Changing a nanobody against pseudomurein-binding protein

The target is pseudomurein-binding protein from Methanobacteriaceae.

Target sequence: MVSMERLTLEQYREMVSEIIEFKNLYGSLPKYALVDGKKIHKEHYIDMIERVNKFVLEMGRNPRTVDIRS

Starting nanobody, numbered sequentially along the chain: DVQLVESGGGLVQAGGSLRLSCAASGFTFSSSAMYWGRQAPGKGREWVSGIYSRVGPPAYASSVKGRFTISRDNAKNTLYLQMNNLKPEDTALYYCAKGEYTSSGTSYYWGQGTQVTVSS

This is the structural model for those sequences.
């Protein structure tokens, strides 16, 4: 079982894809994400996205996992 | 092959209710974003509601919020739209849709539609 304190890169990408689609169709961000039954509230998934973007900028590659909380 | 078959449309008086169903096959239903869209006479197709696998709660167009409820039953591979307090302006061909992520964005598979007609 994968720890629910972090997402794999694949889980993260799938989550972000749905966040973007939701925003594109409805004009607002979803209140939460759901991964393996856990809710990740908006303030936390925004923080995850910011951390991944910073990691990619600094390291030149995607992270292997993304912590839900910093 | 992706198949989406809508049912449950019909003729109903204003103020009435209908429940639409969309039977899905040919893909992993539980991991797919699913949608209802509609096309009224003389208008373009519009999004009505969406239910996602990885974000929530479900989303609704402002014109139907509070009256329509999207739901899914992953065990039966079926998408639903409960439509309450129907109005003549809800008259349309209602479509089920499945989202699919591609390198250029999201594409959609559409069903054939089910007609909803609301008389005054």
């Amino acid at each position: 079982m994968v720890s629910m304190e972090r997402l794999t890169l694949e889980q993260y990408r799938e989550m972000v894809s749905e966040i973007i689609e939701f925003k594109n169709l409805y004009g607002s961000l979803p209140k939460y994400a759901l991964v393996d039954g856990k809710k990740i509230h908006k303030e936390h998934y925004i923080d995850m996205i910011e951390r991944v973007n910073k990691f990619v900028l600094e390291m030149g590659r995607n992270p292997r996992t993304v912590d839900i909380r910093s | 092959d992706v198949q989406l078959v809508e049912s449950g449309g019909g003729l109903v008086q204003a103020g009435g209710s209908l429940r639409l169903s969309c039977a899905a096959s040919g893909f992993t239903f539980s991991s797919s974003a699913m949608y209802w869209g509609r096309q009224a006479p003389g208008k373009g197709r519009e999004w009505v509601s969406g239910i996602y696998s990885r974000v929530g709660p479900p989303a609704y167009a402002s014109s139907v919020k509070g009256r329509f409820t999207i739901s899914r039953d992953n065990a039966k591979n079926t998408l639903y739209l409960q439509m309450n307090n129907l109005k003549p302006e809800d008259t349309a061909l209602y479509y089920c849709a499945k989202g699919e992520y591609t390198s250029s964005g999201t594409s959609y598979y559409w069903g054939q539609g089910t007609q909803v007609t609301v008389s005054s």

All structures and effects on binding here are computed predictions, not measurements.

1. The change S31D replaces a serine in the binder's CDR1 that only grazes target E18. How does predicted binding shift, if at all? Result: It shifts sharply downward, and the starting design remains the parent sequence. The variant has no reliable placement on the target. A likely reason is repulsion between the new aspartate and the acidic patch around E18.

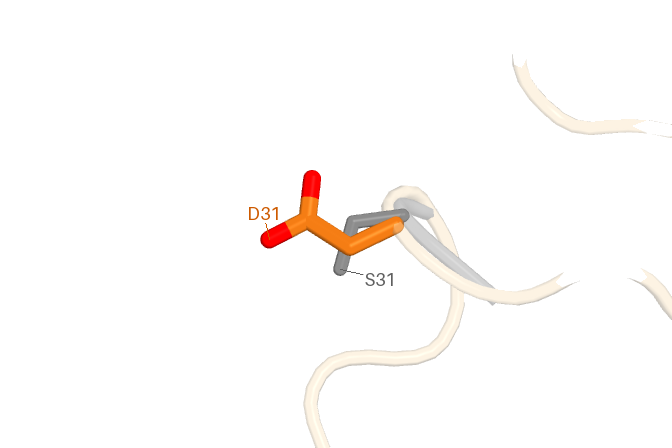
S31D is laid onto the parent's pose, with the old side chain gray and the new one orange; target residues, blue in other close-ups, are too distant to appear. Each close-up shows one of several predicted models, with close polar atoms joined by dashes; the description keeps to bonds found in a majority of the models.

2. Y52F removes the hydroxyl from a CDR2 tyrosine that rests against target E18, E21, F22 and Y26. Does this damage binding? Result: It does; predicted binding suffers badly, and the change is dropped. No convincing complex forms in the model. The hydroxyl may suit this partly polar surface, although it makes no hydrogen bond to the target in the parent sequence.

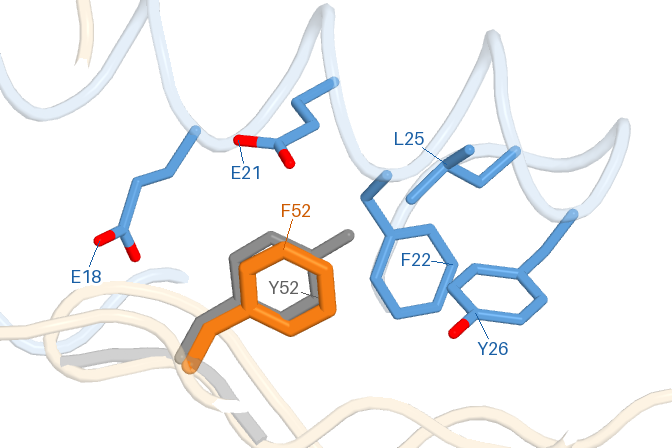
Y52F is shown with target E18, E21, F22, L25 and Y26.

3. G56V puts a branched side chain on a CDR2 glycine whose backbone hydrogen-bonds to the backbone of target K31 and Y32. Tighter or looser binding? Result: Much looser, by prediction, so glycine stays. The binder's position becomes uncertain. In this parent sequence, the loop may be unable to hold valine while keeping its backbone pairing.

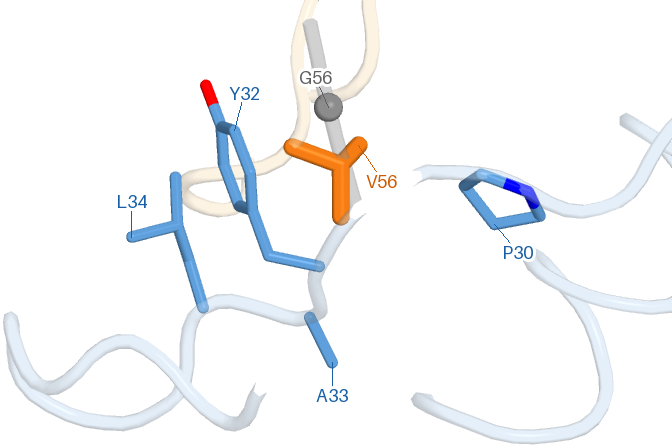
G56V is laid onto the parent's pose beside target P30, Y32, A33 and L34.

4. Y101T shrinks a CDR3 residue that lies against target S17 and E18. Which way, if any, does predicted binding move? Result: It moves downward, and the parent sequence stands. Threonine only brushes S17, so it is probably too short to cover the helix as the tyrosine does.

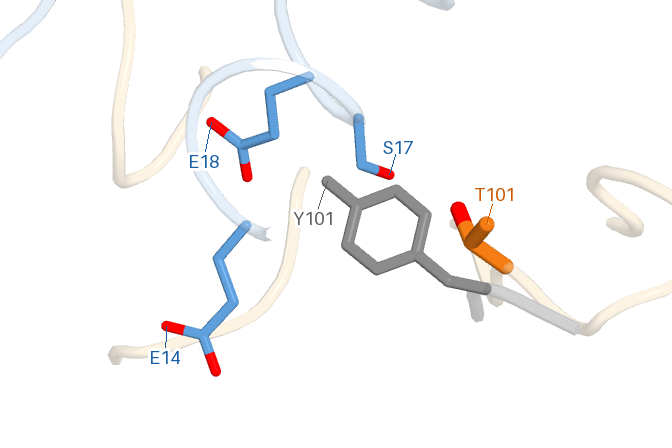
Y101T is shown with target E14, S17 and E18.

5. S53K replaces a CDR2 serine that hydrogen-bonds to target E18 through both side chain and backbone. Does this damage binding? Result: It doesn't; predicted binding improves, and S53K enters the parent sequence. Lysine keeps the backbone bond and forms a salt bridge with target E14. Next door, binder R54 gains contact with target Q11 but loses its salt bridge to E18. The positive charge may suit this acidic helix, though replacing serine could also help by adjusting the loop.

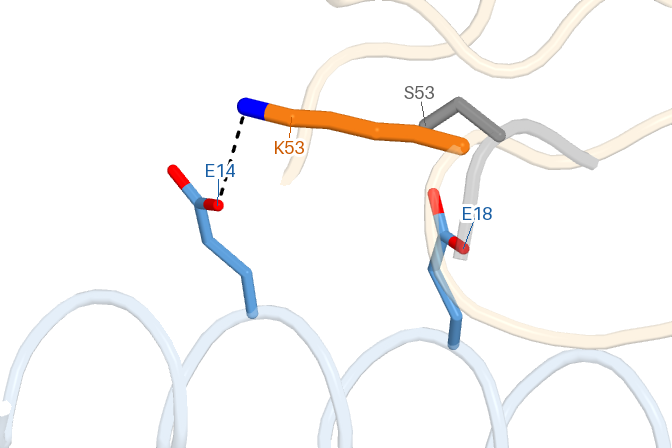
S53K is shown with target E14 and E18.

6. G56H adds an imidazole ring at the CDR2 glycine that pairs with the backbone of target K31 and Y32. Is binding tighter or looser? Result: Far looser in the prediction, and the change is set aside. No dependable binding arrangement emerges, suggesting that the loop in its present form accommodates histidine poorly.

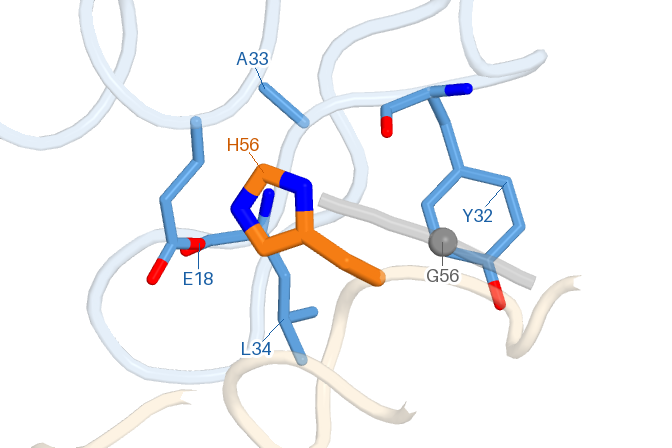
G56H is laid onto the parent's pose beside target E18, Y32, A33 and L34.

7. G56A adds just a methyl group to the same glycine, still paired with target K31 and Y32. How does predicted binding shift, if at all? Result: It falls steeply, and the parent sequence is unchanged. Again the binder cannot be placed reliably. Since alanine is small, this version of the loop may depend on glycine's backbone freedom as well as its size.

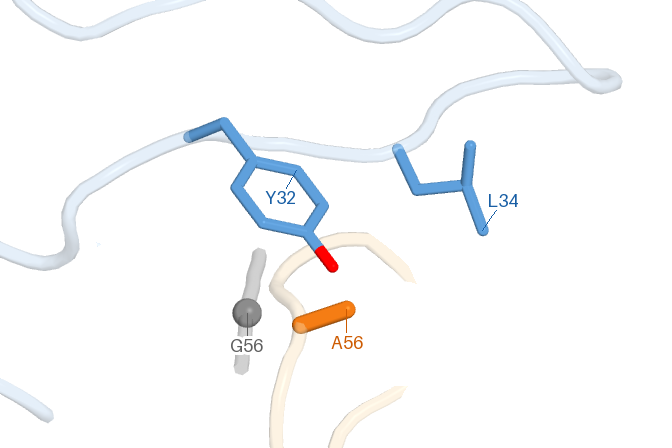
G56A is shown with target Y32 and L34.

8. K53E reverses the charge of the CDR2 lysine that forms a salt bridge with target E14 and a backbone hydrogen bond to E18. Does this harm binding? Result: It does; predicted binding suffers greatly, so lysine stays. Binder R54 regains its salt bridge to E18 and leaves target Q11, but the new glutamate sits close to E18. Repulsion between these like charges is the probable cost.

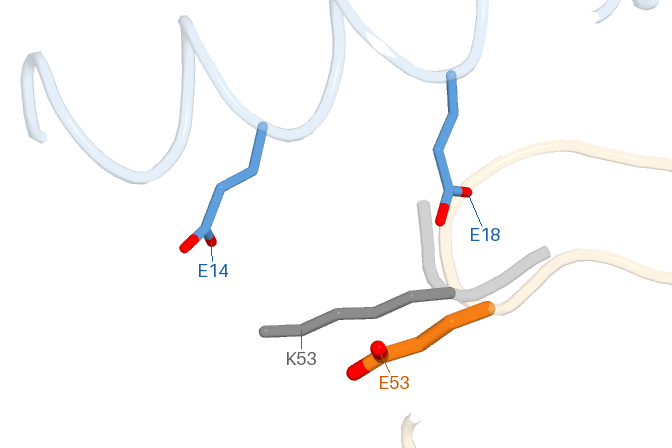
K53E is shown with target E14 and E18.

9. Y108A cuts back a CDR3 tyrosine that hydrogen-bonds to target E21. Tighter or looser binding after this step? Result: Much looser, as modelled, and the tyrosine is retained. The variant yields no trustworthy complex. Alanine cannot supply the hydrogen bond, and losing the ring may also leave CDR3 less well supported.

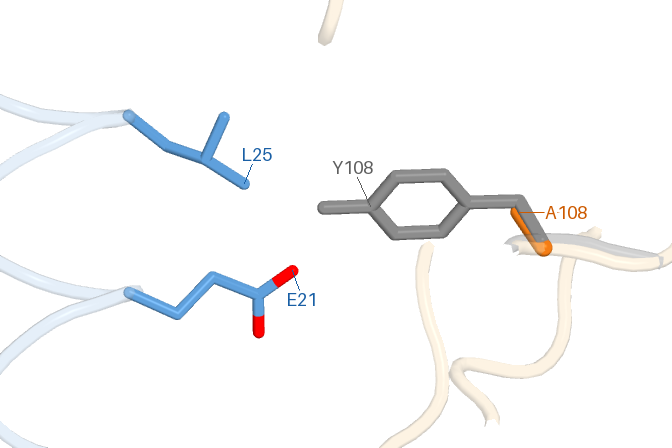
Y108A is laid onto the parent's pose beside target E21 and L25.

10. Y101F takes the hydroxyl off the CDR3 tyrosine that now touches target S17, E18 and E21. Does predicted binding shift? Result: It shifts far downward, and the change is dropped. The binding arrangement becomes uncertain. The contacts do not explain why this loss is so large when threonine, in an earlier parent sequence, costs less.

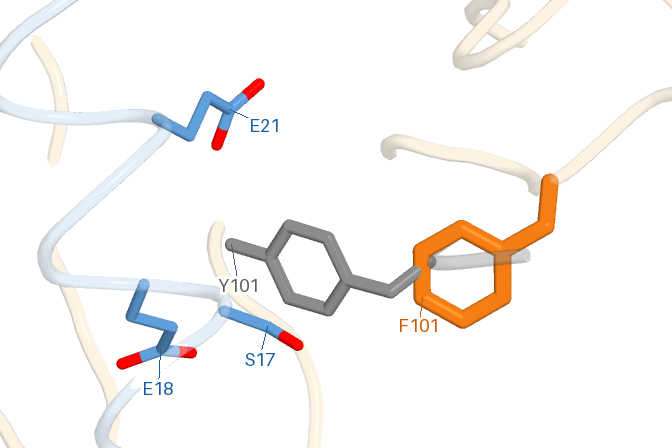
Y101F is laid onto the parent's pose beside target S17, E18 and E21.

11. P57S replaces a CDR2 proline that sits against target K31 and Y32. Is binding damaged? Result: It is; predicted binding suffers severely, and proline stays. The model finds no dependable fit. Proline probably provides both a contact surface and a stiff backbone that helps align binder residue 56 with the target's strand.

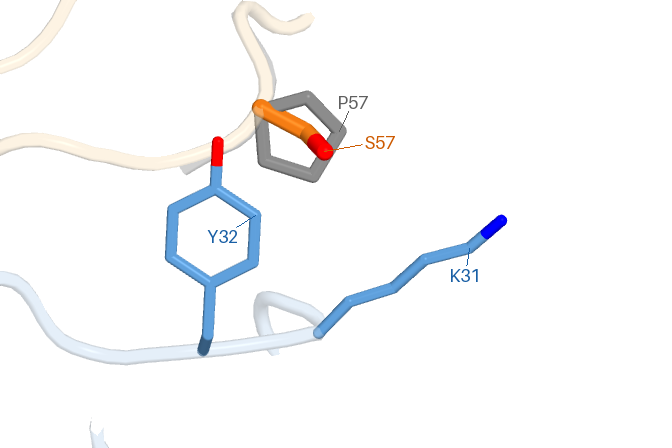
P57S is laid onto the parent's pose beside target K31 and Y32.

12. R54F swaps a CDR2 arginine for an uncharged ring. The arginine touches target Q11, E14, M15 and E18, forms a salt bridge with E14, and hydrogen-bonds through its backbone to E18 and L34. Tighter or looser? Result: Binding is predicted to be far looser, so arginine is kept. With no reliable complex to inspect, the likely explanation is that phenylalanine lacks the charge and flexible reach that suit this acidic patch.

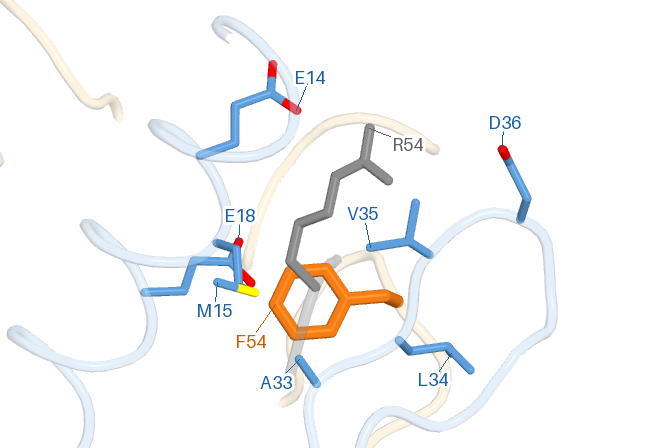
R54F is laid onto the parent's pose beside target E14, M15, E18, A33, L34, V35 and D36.

13. K53V puts a short, branched, nonpolar residue in place of the CDR2 lysine that pairs with target E14 and bonds through its backbone to E18. How does predicted binding shift, if at all? Result: It shifts upward, and K53V joins the parent sequence. Valine keeps the backbone bond but gives up the E14 salt bridge, while binder R54 leaves target Q11 and recovers its salt bridge to E18. Valine may steady the loop without the repulsion that glutamate brings; a positive charge here appears dispensable.

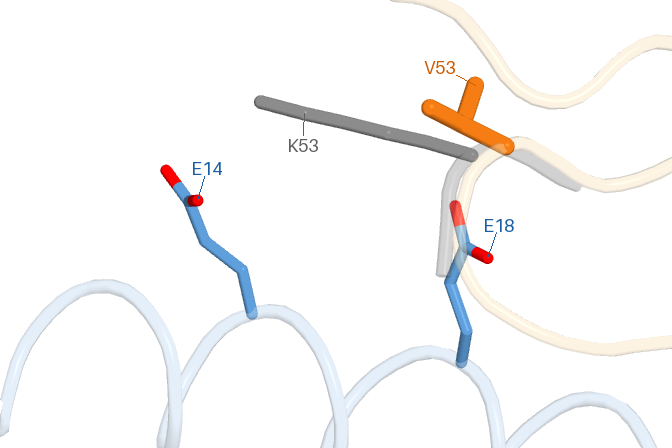
K53V is shown with target E14 and E18.

14. A33K places a long, positive side chain at a CDR1 alanine that scarcely reaches target E18. Does this damage binding? Result: It doesn't; predicted binding is about the same, and the parent sequence keeps alanine. Lysine lies against E18 and forms a salt bridge with target E21. Binder Y35 and Y52 gain hydrogen bonds to E21, and binder R54 touches target Q11. In exchange, Y35 leaves target L25, R54 loses its E18 salt bridge, and binder T106 no longer rests on E21. The gains and losses seem to cancel.

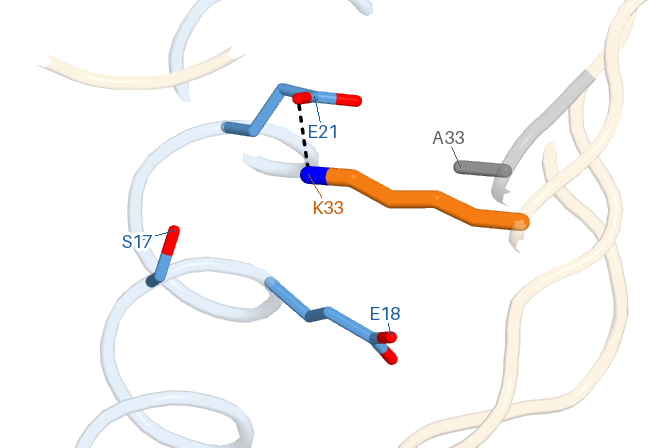
A33K is shown with target S17, E18 and E21.

15. Y52R brings a positive charge to the CDR2 site where tyrosine meets target E18, E21, F22 and Y26. Tighter or looser binding? Result: Much looser, by prediction, and the tyrosine stays. The variant cannot be positioned with confidence. Despite the nearby glutamates, arginine probably cannot reproduce tyrosine's fit against the aromatic F22 and Y26.

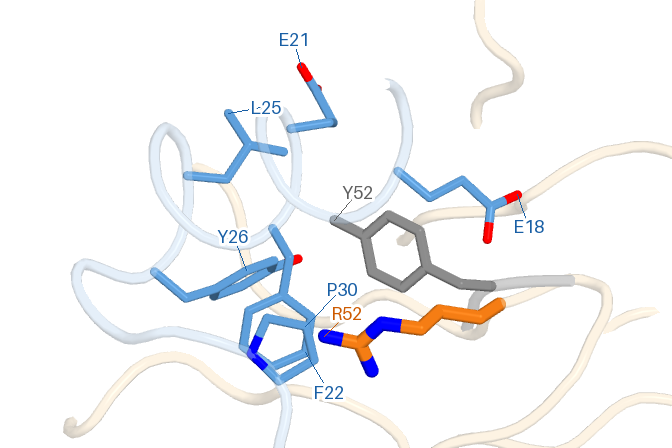
Y52R is laid onto the parent's pose beside target E18, E21, F22, L25, Y26 and P30.

16. G56H replaces the CDR2 glycine bonded to the backbone of target K31 and Y32, in a parent sequence that carries V53. How does predicted binding shift, if at all? Result: It shifts upward, and G56H is kept. Histidine preserves the backbone pairing and also rests against Y32, although binder R54 loses contact with target M15, and binder V55 with target I19 and A33. The added contact with Y32 may outweigh those losses. This variant differs from that of step 6 only in having valine for lysine at position 53, which suggests that residue 53 influences what the loop can accept at 56.

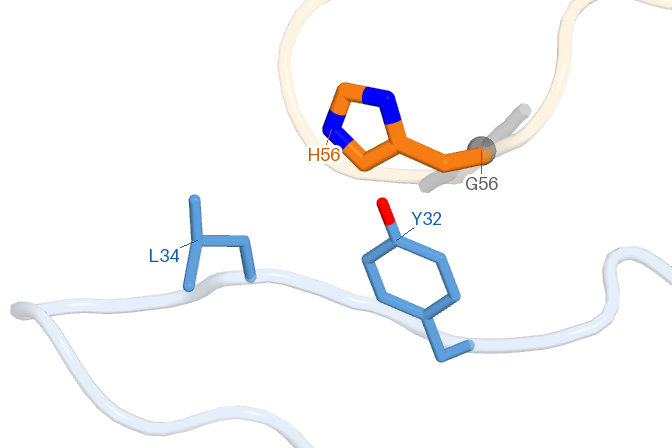
G56H is shown with target Y32 and L34.

The best design carries S53V and G56H relative to the start. It is predicted to bind far better than the starting nanobody, and its interface is modelled with confidence.

Final sequence: DVQLVESGGGLVQAGGSLRLSCAASGFTFSSSAMYWGRQAPGKGREWVSGIYVRVHPPAYASSVKGRFTISRDNAKNTLYLQMNNLKPEDTALYYCAKGEYTSSGTSYYWGQGTQVTVSS

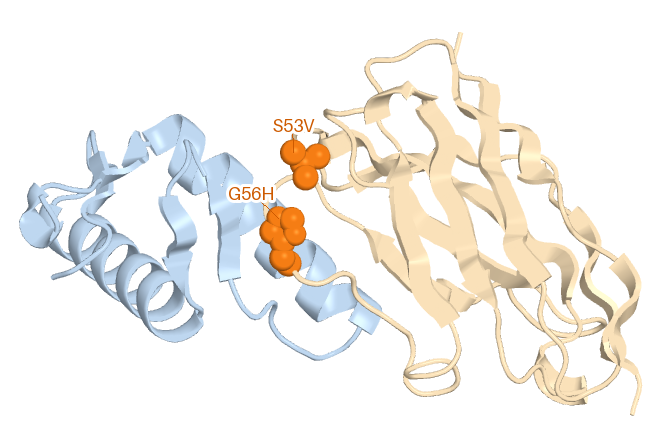
The final complex shows the target in pale blue and the binder in pale orange, with the changed side chains V53 and H56 as orange spheres.

The predictions favor a binder whose CDR2 spans the target's acidic helix and the neighboring strand. Binder position 52 favors tyrosine, which lies against target E18, E21 and F22 and, in the final design, hydrogen-bonds to the F22 backbone. Position 54 favors arginine, for salt bridges with target E14 and E18. The backbone of binder residues 53 to 55 also holds E18, with valine the best residue tried at 53. Histidine at 56 is favored alongside that valine, and proline at 57 meets target K31.

Outside CDR2, the predictions favor keeping tyrosines at binder positions 101 and 108, the first against target S17 and E18 and the second bonded to E21. Binder Y35 and W47 cover target L25, though no step tests them directly. Avoid acidic residues near target E18, phenylalanine in place of binder Y52 or Y101, and replacing G56 while serine or lysine occupies position 53. An extra salt bridge does not guarantee better predicted binding, and a change that fares badly in one parent sequence can help in another.